# Antibody mutations against primosomal replication protein N

The target is primosomal replication protein N from Pelistega: MNQLNLRARVIEVKPLRFTPAGIPVQELLLEHCGESLEAGYTRKVEFTVLAVAIGEIAQQVQQVALGTEITIQGFLSSSRKNSSKLVLHIQSAQFARQVPSKVLV

The starting Fv, with heavy (H:) and light (L:) chains each numbered sequentially: VH: DVQLQESGPGLVKPSQSLSLTCSVTGYSITSGPFWSWIRQFPGNKLEWMGYILPNDYTSFNPSLKSRFSITRDTSKNQFFLKLNSVTTEDTATYYCTRLDRETLLIYFWGQGTSVTVSS VL: DIQLTQTTSSLSASLGDRVTISCRASQDINIFLNWYQQKPDGTVKLLIYYTSNLASGVPSRFTASGSGRDYSLAISNLEQEDIATYFCQQNKVSPLTFGGGTKLEIK

Computed backbone of the complex, before any changes:
Amino acid sequence: MNQLNLRARVIEVKPLRFTPAGIPVQELLLEHCGESLEAGYTRKVEFTVLAVAIGEIAQQVQQVALGTEITIQGFLSSSRKNSSKLVLHIQSAQFARQVPSKVLV
Amino acid sequence: DVQLQESGPGLVKPSQSLSLTCSVTGYSITSGPFWSWIRQFPGNKLEWMGYILPNDYTSFNPSLKSRFSITRDTSKNQFFLKLNSVTTEDTATYYCTRLDRETLLIYFWGQGTSVTVSS
Amino acid sequence: DIQLTQTTSSLSASLGDRVTISCRASQDINIFLNWYQQKPDGTVKLLIYYTSNLASGVPSRFTASGSGRDYSLAISNLEQEDIATYFCQQNKVSPLTFGGGTKLEIK
């Protein structure tokens, strides 16, 4: 079983690109900041991860504004064969269509 | 309140490295926003250069790739720009900025510092 | 990269006038267009975010609109303090990019 559920903030939306077969590919850079219980202690967890959406989901996530919090269902895979660098493959995502507006003075 | 101030040399020779400091007052750079550099070329063109996150993750404009880095010194509440192998095309006014974490809007700008790359 | 074109690089107007500054994106940016004001001394501030929302402290004589690839900023009842260069900026696709600027002068 290789399934991940992640709540993260979109900090980069890469340019839309296409496979040689013409399938859309949307790469995102995600930032997670949260807490997890580990060995009885609360641990702050912060990281960035590259995510990719391929096909129809690519068009859906293309609408996301920078800074938007999204909830992702997907799986981890290597960035290429025999690489230890992992990429989050997005299968589905939920996010607000309207951009949240919090510009503070 | 929150103030950002750039400092560094105004003149740099071609092929050398440009180093600039952004001093932040009124706000801790370890807090949640992103800290970034933007430059403005002669003729007004603005270019976003990159940012650094609270966890030291950095992201850069692909146009700058291996030449550009951002670091920080949290004990001095400062972050830094380093641009290697400069040419006259790097002549610009350099701004340090604070981006809002939730919108990535460029809300706070420093005063800017002029840098000339010339022999 | 998404290119933003402000076809008017310099604009001259009189106090009390209304002016409009245009910005066209190289592709659909779906309302993710912001406006910044750069004063003659070099200071920069956010005016408008996400097409039409005024940033805090910005006078209501500033308005903006647009969709898709085409966006505009309008300044009504021009005042002396409005002498500045105005930049559009998109935050839909990395890297973040700016228009070339429109310099407003009061004659």

All structures and binding changes here are computer predictions, not measurements.

## The CDR3 loops and the heavy-chain face

Q: In step 1, is H:Tyr107→Val / L:Asn91→Phe predicted to give the target a stronger partner than the incumbent, the best design so far?

A: No, a much weaker one. H:Tyr107 in CDR-H3 packs against target Val105 and hydrogen-bonds to its backbone, while L:Asn91 in CDR-L3 only grazes target Leu66. Valine lacks tyrosine's reach and hydroxyl, and phenylalanine may crowd its site. The variant has no reliable pose, so both explanations are inferences.

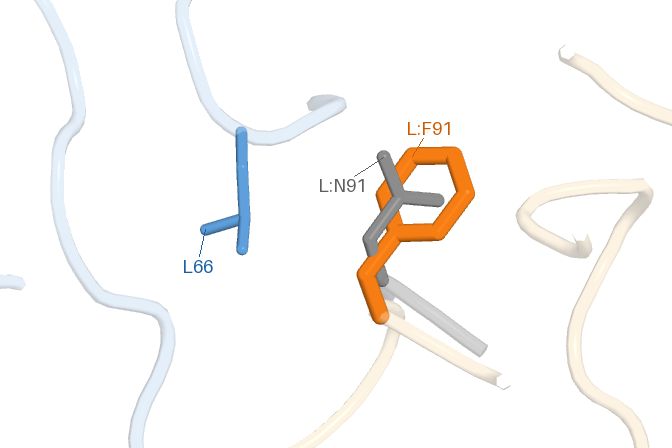
L:Asn91→Phe near target Leu66, overlaid on the earlier design's pose, with the old side chain gray, the new one orange and target residues blue. In every panel, a dashed line is a polar contact in that particular model; the text goes by what most predictions agree on, which may be fewer bonds.

Q: Is predicted binding preserved in step 2, H:Asn55→His / H:Tyr57→Gln?

A: Yes, essentially preserved, and the incumbent stays. In CDR-H2, H:His55 packs on target Glu46 and hydrogen-bonds to its backbone, where asparagine made only glancing contact. H:Gln57 gives up the tyrosine's packing on target Leu29 and Thr48, and H:Tyr51 loses its hydrogen bond to target Glu12. Gains and losses may cancel.

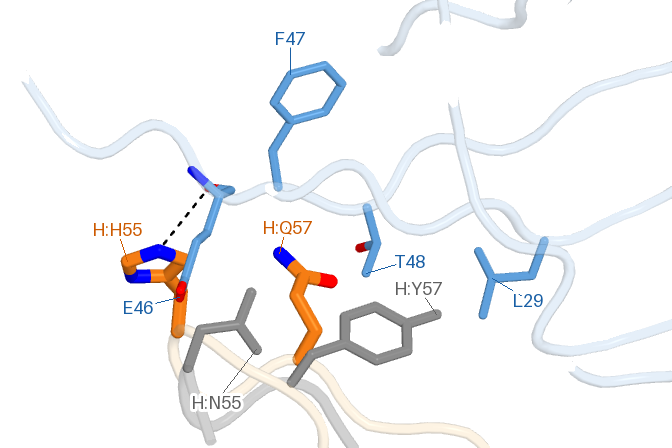
H:Asn55→His / H:Tyr57→Gln beside target Leu29, Glu46, Phe47 and Thr48.

Q: Categorise step 3, H:Phe34→Leu / H:Leu53→Ala, by its predicted effect: affinity-enhancing, affinity-reducing or affinity-neutral.

A: Strongly affinity-reducing. H:Phe34 in CDR-H1 rests on target Ile11, and H:Leu53 in CDR-H2 brushes target Ile11, Glu31 and Thr48. Shrinking both plausibly leaves the hydrophobic isoleucine poorly covered, though no dependable pose emerges to show it.

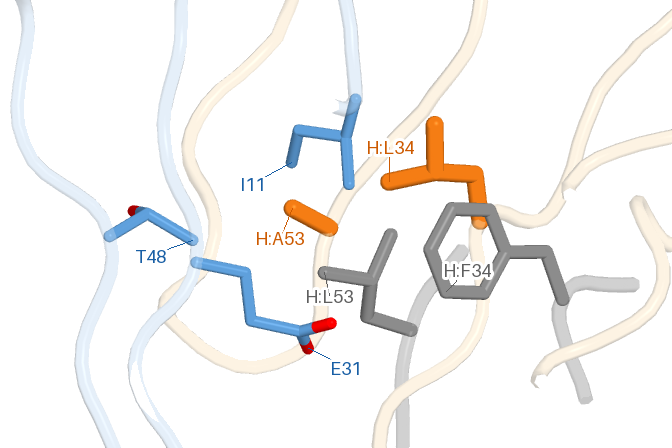
H:Phe34→Leu / H:Leu53→Ala beside target Ile11, Glu31 and Thr48.

Q: Does step 4, H:Tyr107→Asp / L:Val93→Leu, make the modelled binder stick better?

A: No, it makes predicted binding far worse and leaves the pose uncertain. Aspartate puts a short, charged group where H:Tyr107 lies against the nonpolar side chain of target Val105. In CDR-L3, leucine may be too long to sit on target Pro15 as L:Val93 does. As in step 1, loss of the tyrosine is a suspect, but a second mutation clouds the case.

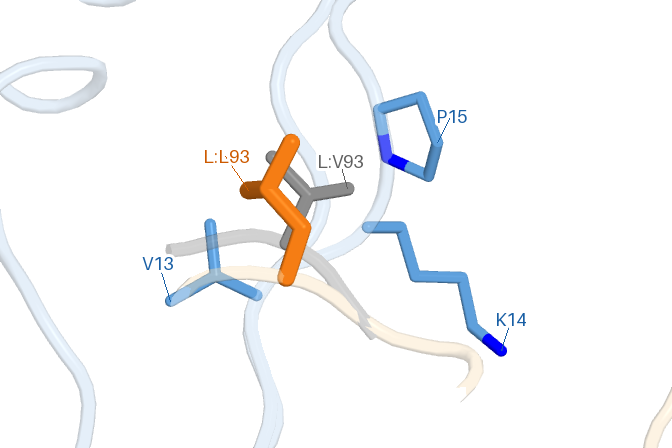
L:Val93→Leu beside target Val13, Lys14 and Pro15.

## The target's C-terminal tail and its surroundings

Q: Could you check whether step 5, L:Ser56→Asp / L:Asn91→Asp, gives the target a stronger predicted partner?

A: It gives a far weaker one, which cannot be placed with confidence. L:Ser56 in CDR-L2 and L:Asn91 only skim target Val105 and Leu66, respectively. Such light contacts explain little, although putting negative charges beside hydrophobic residues could carry a desolvation cost.

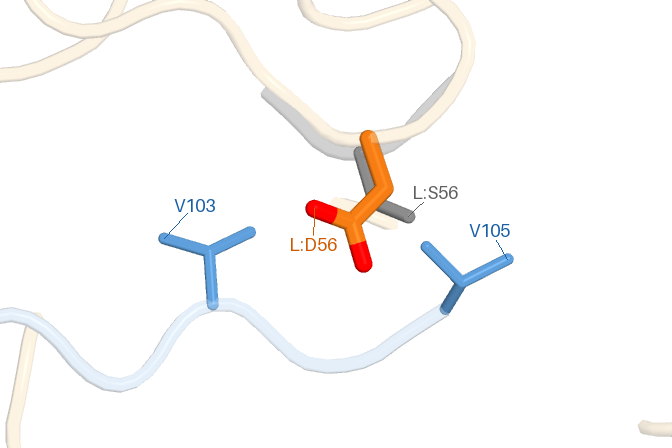
L:Ser56→Asp near target Val103 and Val105, overlaid on the earlier design's pose.

Q: Does modelled binding survive step 6, H:Leu105→Ile / L:Tyr50→Gly?

A: No, it is greatly reduced, and the pose is unresolved. L:Tyr50 in CDR-L2 packs on target Val99, whereas H:Leu105 makes no consistent target contact. Glycine removes the whole ring and may loosen the loop, making it the likelier cause. An indirect effect of isoleucine on CDR-H3 remains possible.

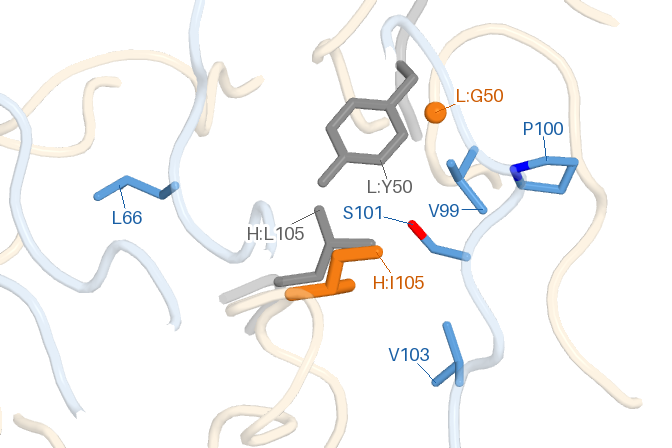
L:Tyr50→Gly / H:Leu105→Ile with target Leu66, Val99, Pro100, Ser101 and Val103.

Q: Which predicted affinity category fits step 7, H:Glu102→Gln / L:Asn91→Trp?

A: Affinity-reducing, by a wide margin and without a trustworthy pose. H:Glu102 in CDR-H3 forms a salt bridge with target Lys102, which neutral glutamine cannot do. Tryptophan also adds considerable bulk near target Leu66. Phenylalanine, aspartate and tryptophan at L:91 all accompany large losses, so asparagine may suit the loop itself, though none is tested alone.

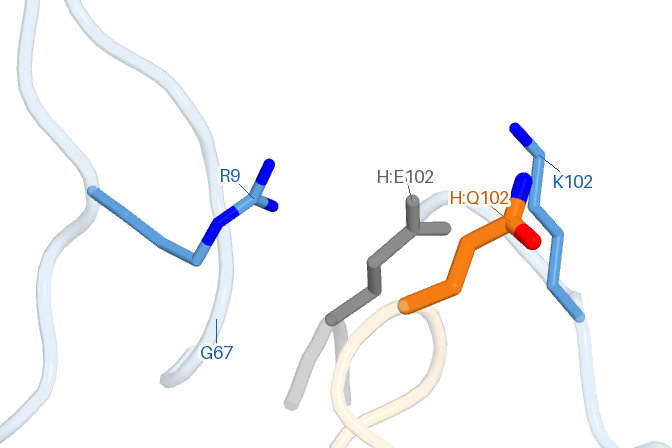
H:Glu102→Gln near target Arg9, Gly67 and Lys102, overlaid on the earlier design's pose.

Q: I would appreciate your view on step 8: is L:Tyr49→Val / L:Lys92→Asn expected to make the binder stick better?

A: No, predicted binding is much worse, with no convincing placement. The framework residue L:Tyr49 packs on target Val103, and L:Lys92 in CDR-L3 lightly touches target Val13 and Gln62. Both replacements are shorter, and valine in particular may fail to reach the target's tail.

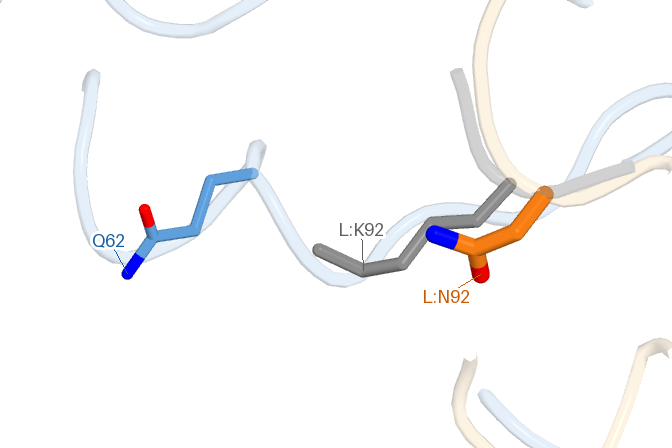
L:Lys92→Asn beside target Gln62.

Q: Does step 9, H:Ser59→Arg / L:Tyr49→Lys, offer the target a stronger partner in the model?

A: No, a much weaker one, again of uncertain pose. H:Ser59 in CDR-H2 hydrogen-bonds to target Glu12, and arginine, despite its complementary charge, may be too large there. L:Lys49 replaces the ring on target Val103 with a positive charge near target Lys102. Either could account for the loss.

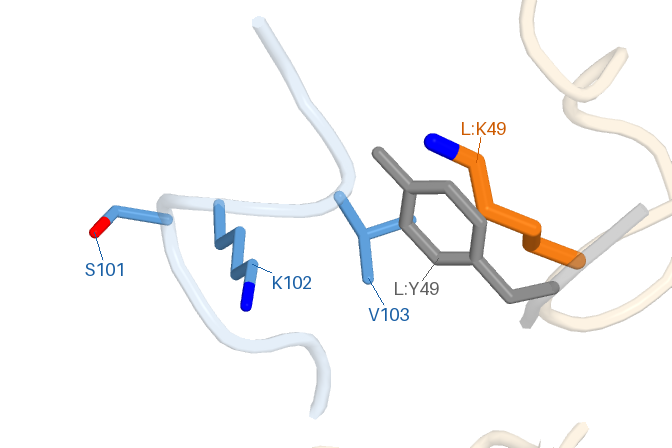
L:Tyr49→Lys beside target Ser101, Lys102 and Val103.

## Around target Ala65 and Leu66

Q: Is predicted binding preserved in step 10, H:Leu104→Met / L:Phe32→Leu?

A: Preserved and improved, so this variant becomes the incumbent. In CDR-H3, H:Met104 keeps the leucine's packing on target Leu66 but loses target Ile11. In CDR-L1, L:Leu32 keeps target Ala65 but lets go of target Val99. Elsewhere, H:Glu102 gains packing on target Arg9, and L:Tyr49 on target Lys102. The mutated residues' own contacts do not explain the gain, but more flexible side chains may let their neighbours settle better.

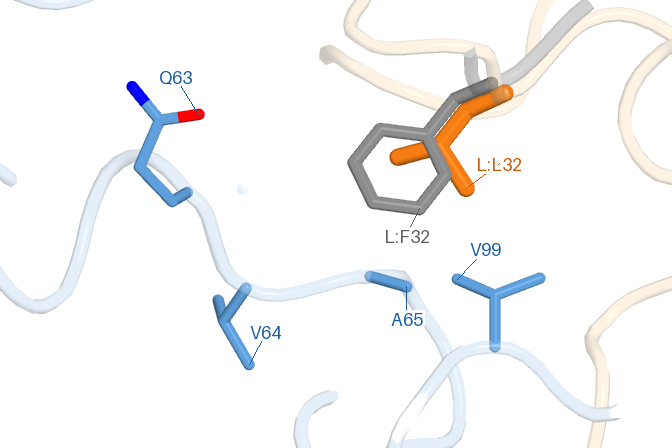
L:Phe32→Leu beside target Gln63, Val64, Ala65 and Val99.

Q: Categorise the predicted affinity effect of step 11, L:Leu32→Met / L:Tyr49→Phe.

A: Affinity-enhancing, and both mutations join H:Met104 in the new incumbent. L:Met32 packs on target Ala65 as leucine did. L:Tyr49 had been packing on target Lys102 and hydrogen-bonding to the backbone of target Lys102 and Val103. Phenylalanine gives up those bonds but lies along target Ser101, Lys102 and Val103, while H:Met104 regains target Ile11. Broader packing may outweigh the lost bonds, but neither mutation can claim the credit alone.

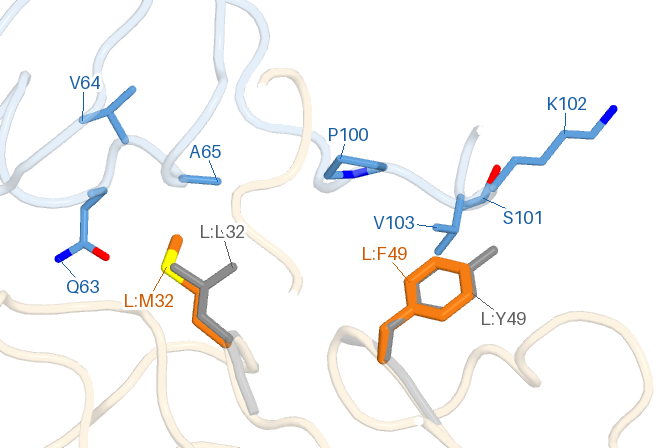
L:Tyr49→Phe / L:Leu32→Met with target Gln63 to Ala65 and Pro100 to Val103.

Q: In step 12, is L:Met32→Tyr / L:Phe49→Tyr predicted to make the binder stick better?

A: No, it makes binding far worse. L:Tyr32 still packs on target Ala65, but packing at L:49 shrinks to target Val103. H:Met104 loses target Ile11, H:Phe34 loses target Glu31, and L:Asn30 loses its hydrogen bond to target Gln63. Losses this widespread suggest a shifted fit, perhaps because a rigid ring at L:32 holds the partners apart.

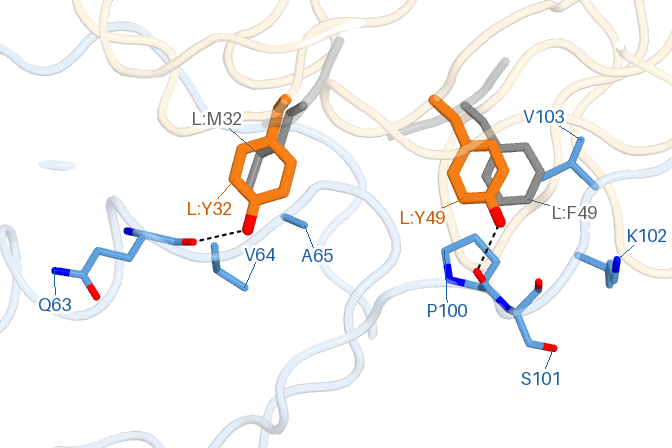
L:Phe49→Tyr / L:Met32→Tyr with target Gln63 to Ala65 and Pro100 to Val103.

## The target's Ile11 strand and neighbouring loops

Q: Is step 13, L:Asn30→Ser / L:Ser94→Asn, expected to give the target a stronger partner?

A: No, a far weaker one. In CDR-L1, the shorter L:Ser30 drops the hydrogen bond to target Gln63. In CDR-L3, L:Asn94 keeps serine's packing on target Glu12 and its bonding to the backbone of target Val13. H:Tyr51, however, trades its hold on target Glu12 for a hydrogen bond to the backbone of target Ile11. H:Leu53 gains packing on that isoleucine, and H:Phe34 loses target Glu31. The missing bond and the rearranged strand contacts may both contribute.

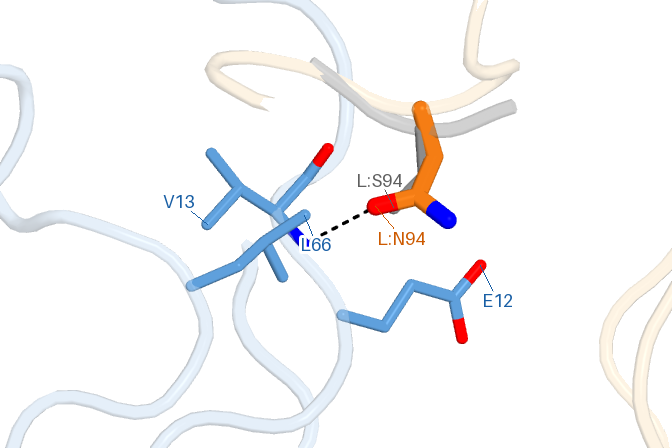
L:Ser94→Asn beside target Glu12, Val13 and Leu66.

Q: Is modelled binding preserved in step 14, H:Met104→Ile / L:Phe49→Tyr?

A: Yes, roughly, and the incumbent is kept. H:Ile104 covers target Ile11 and Leu66 as methionine does, while L:Tyr49 only skims the tail that phenylalanine packs against. New hydrogen bonds join L:Tyr50 to the backbone of target Leu66 and L:Ser94 to target Glu12. These may offset that looser contact and the packing lost by H:Phe34 and H:Arg101 on target Glu31 and by H:Tyr51 on target Glu12. Since tyrosine at L:49 is tolerated here, L:Tyr32 looks the likelier problem in step 12, unless H:Ile104 is compensating.

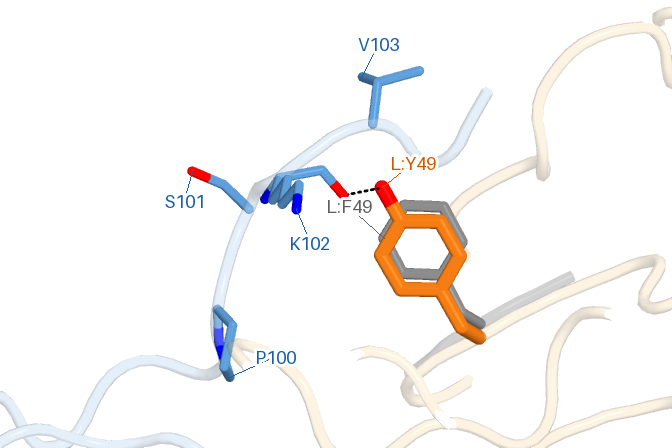
L:Phe49→Tyr beside target Pro100, Ser101, Lys102 and Val103.

Q: How would you categorise the predicted affinity effect of step 15, H:Tyr51→Pro / H:Thr103→Ser?

A: Strongly affinity-reducing, with no credible pose. H:Tyr51 in CDR-H2 packs on and hydrogen-bonds to target Glu12, and H:Thr103 in CDR-H3 packs on target Pro100. Proline removes the ring and hydroxyl and may distort the backbone, while serine lacks a methyl group that could aid packing. Step 2 loses the same hydrogen bond with no net cost, so that bond alone probably does not explain the drop.

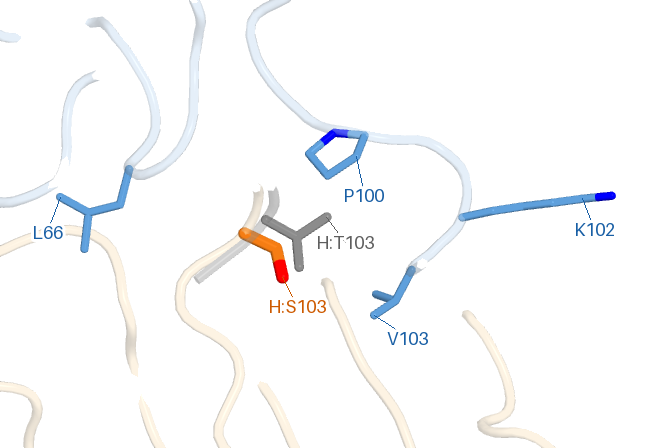
H:Thr103→Ser with target Leu66, Pro100, Lys102 and Val103.

## What this target wants from a binder

The best design overall comes from step 11 and differs from the start by H:Leu104→Met / L:Phe32→Met / L:Tyr49→Phe. It is predicted to bind far better than the start, with moderate confidence in its interface.

Its sequence: VH: DVQLQESGPGLVKPSQSLSLTCSVTGYSITSGPFWSWIRQFPGNKLEWMGYILPNDYTSFNPSLKSRFSITRDTSKNQFFLKLNSVTTEDTATYYCTRLDRETMLIYFWGQGTSVTVSS VL: DIQLTQTTSSLSASLGDRVTISCRASQDINIMLNWYQQKPDGTVKLLIFYTSNLASGVPSRFTASGSGRDYSLAISNLEQEDIATYFCQQNKVSPLTFGGGTKLEIK

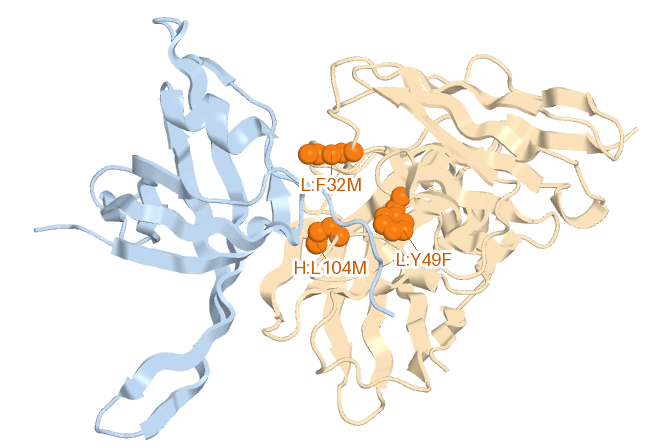
The final complex, with the target pale blue, the binder pale orange and side chains that differ from the start as orange spheres.

The predictions favor nonpolar cover for target Ile11, Ala65 and Leu66. That means an aromatic ring at H:34, methionine or isoleucine at H:104, and a flexible aliphatic residue such as methionine at L:32. Along the target's tail they favor rings: L:Tyr50 on Val99 and Pro100, L:Phe49 on Ser101 to Val103, and H:Tyr107 and H:Phe108 around Val105.

The favored design also has well-matched polar partners. H:Arg101 and H:Glu102 form salt bridges with target Glu31 and Arg9, respectively. H:Tyr51 and H:Ser59 hydrogen-bond to target Glu12, L:Asn30 to target Gln63, and L:Ser94 to the backbone of target Val13. H:55 and H:57 appear more forgiving.

Because every mutation comes paired with another, the cautions are tentative. The predictions argue against trading the contacting rings at H:34, H:51, H:107, L:49 and L:50 for small or charged residues. They also disfavor neutralising H:Glu102, shortening L:Asn30, placing tyrosine at L:32, and adding bulk or charge at H:59 or L:91.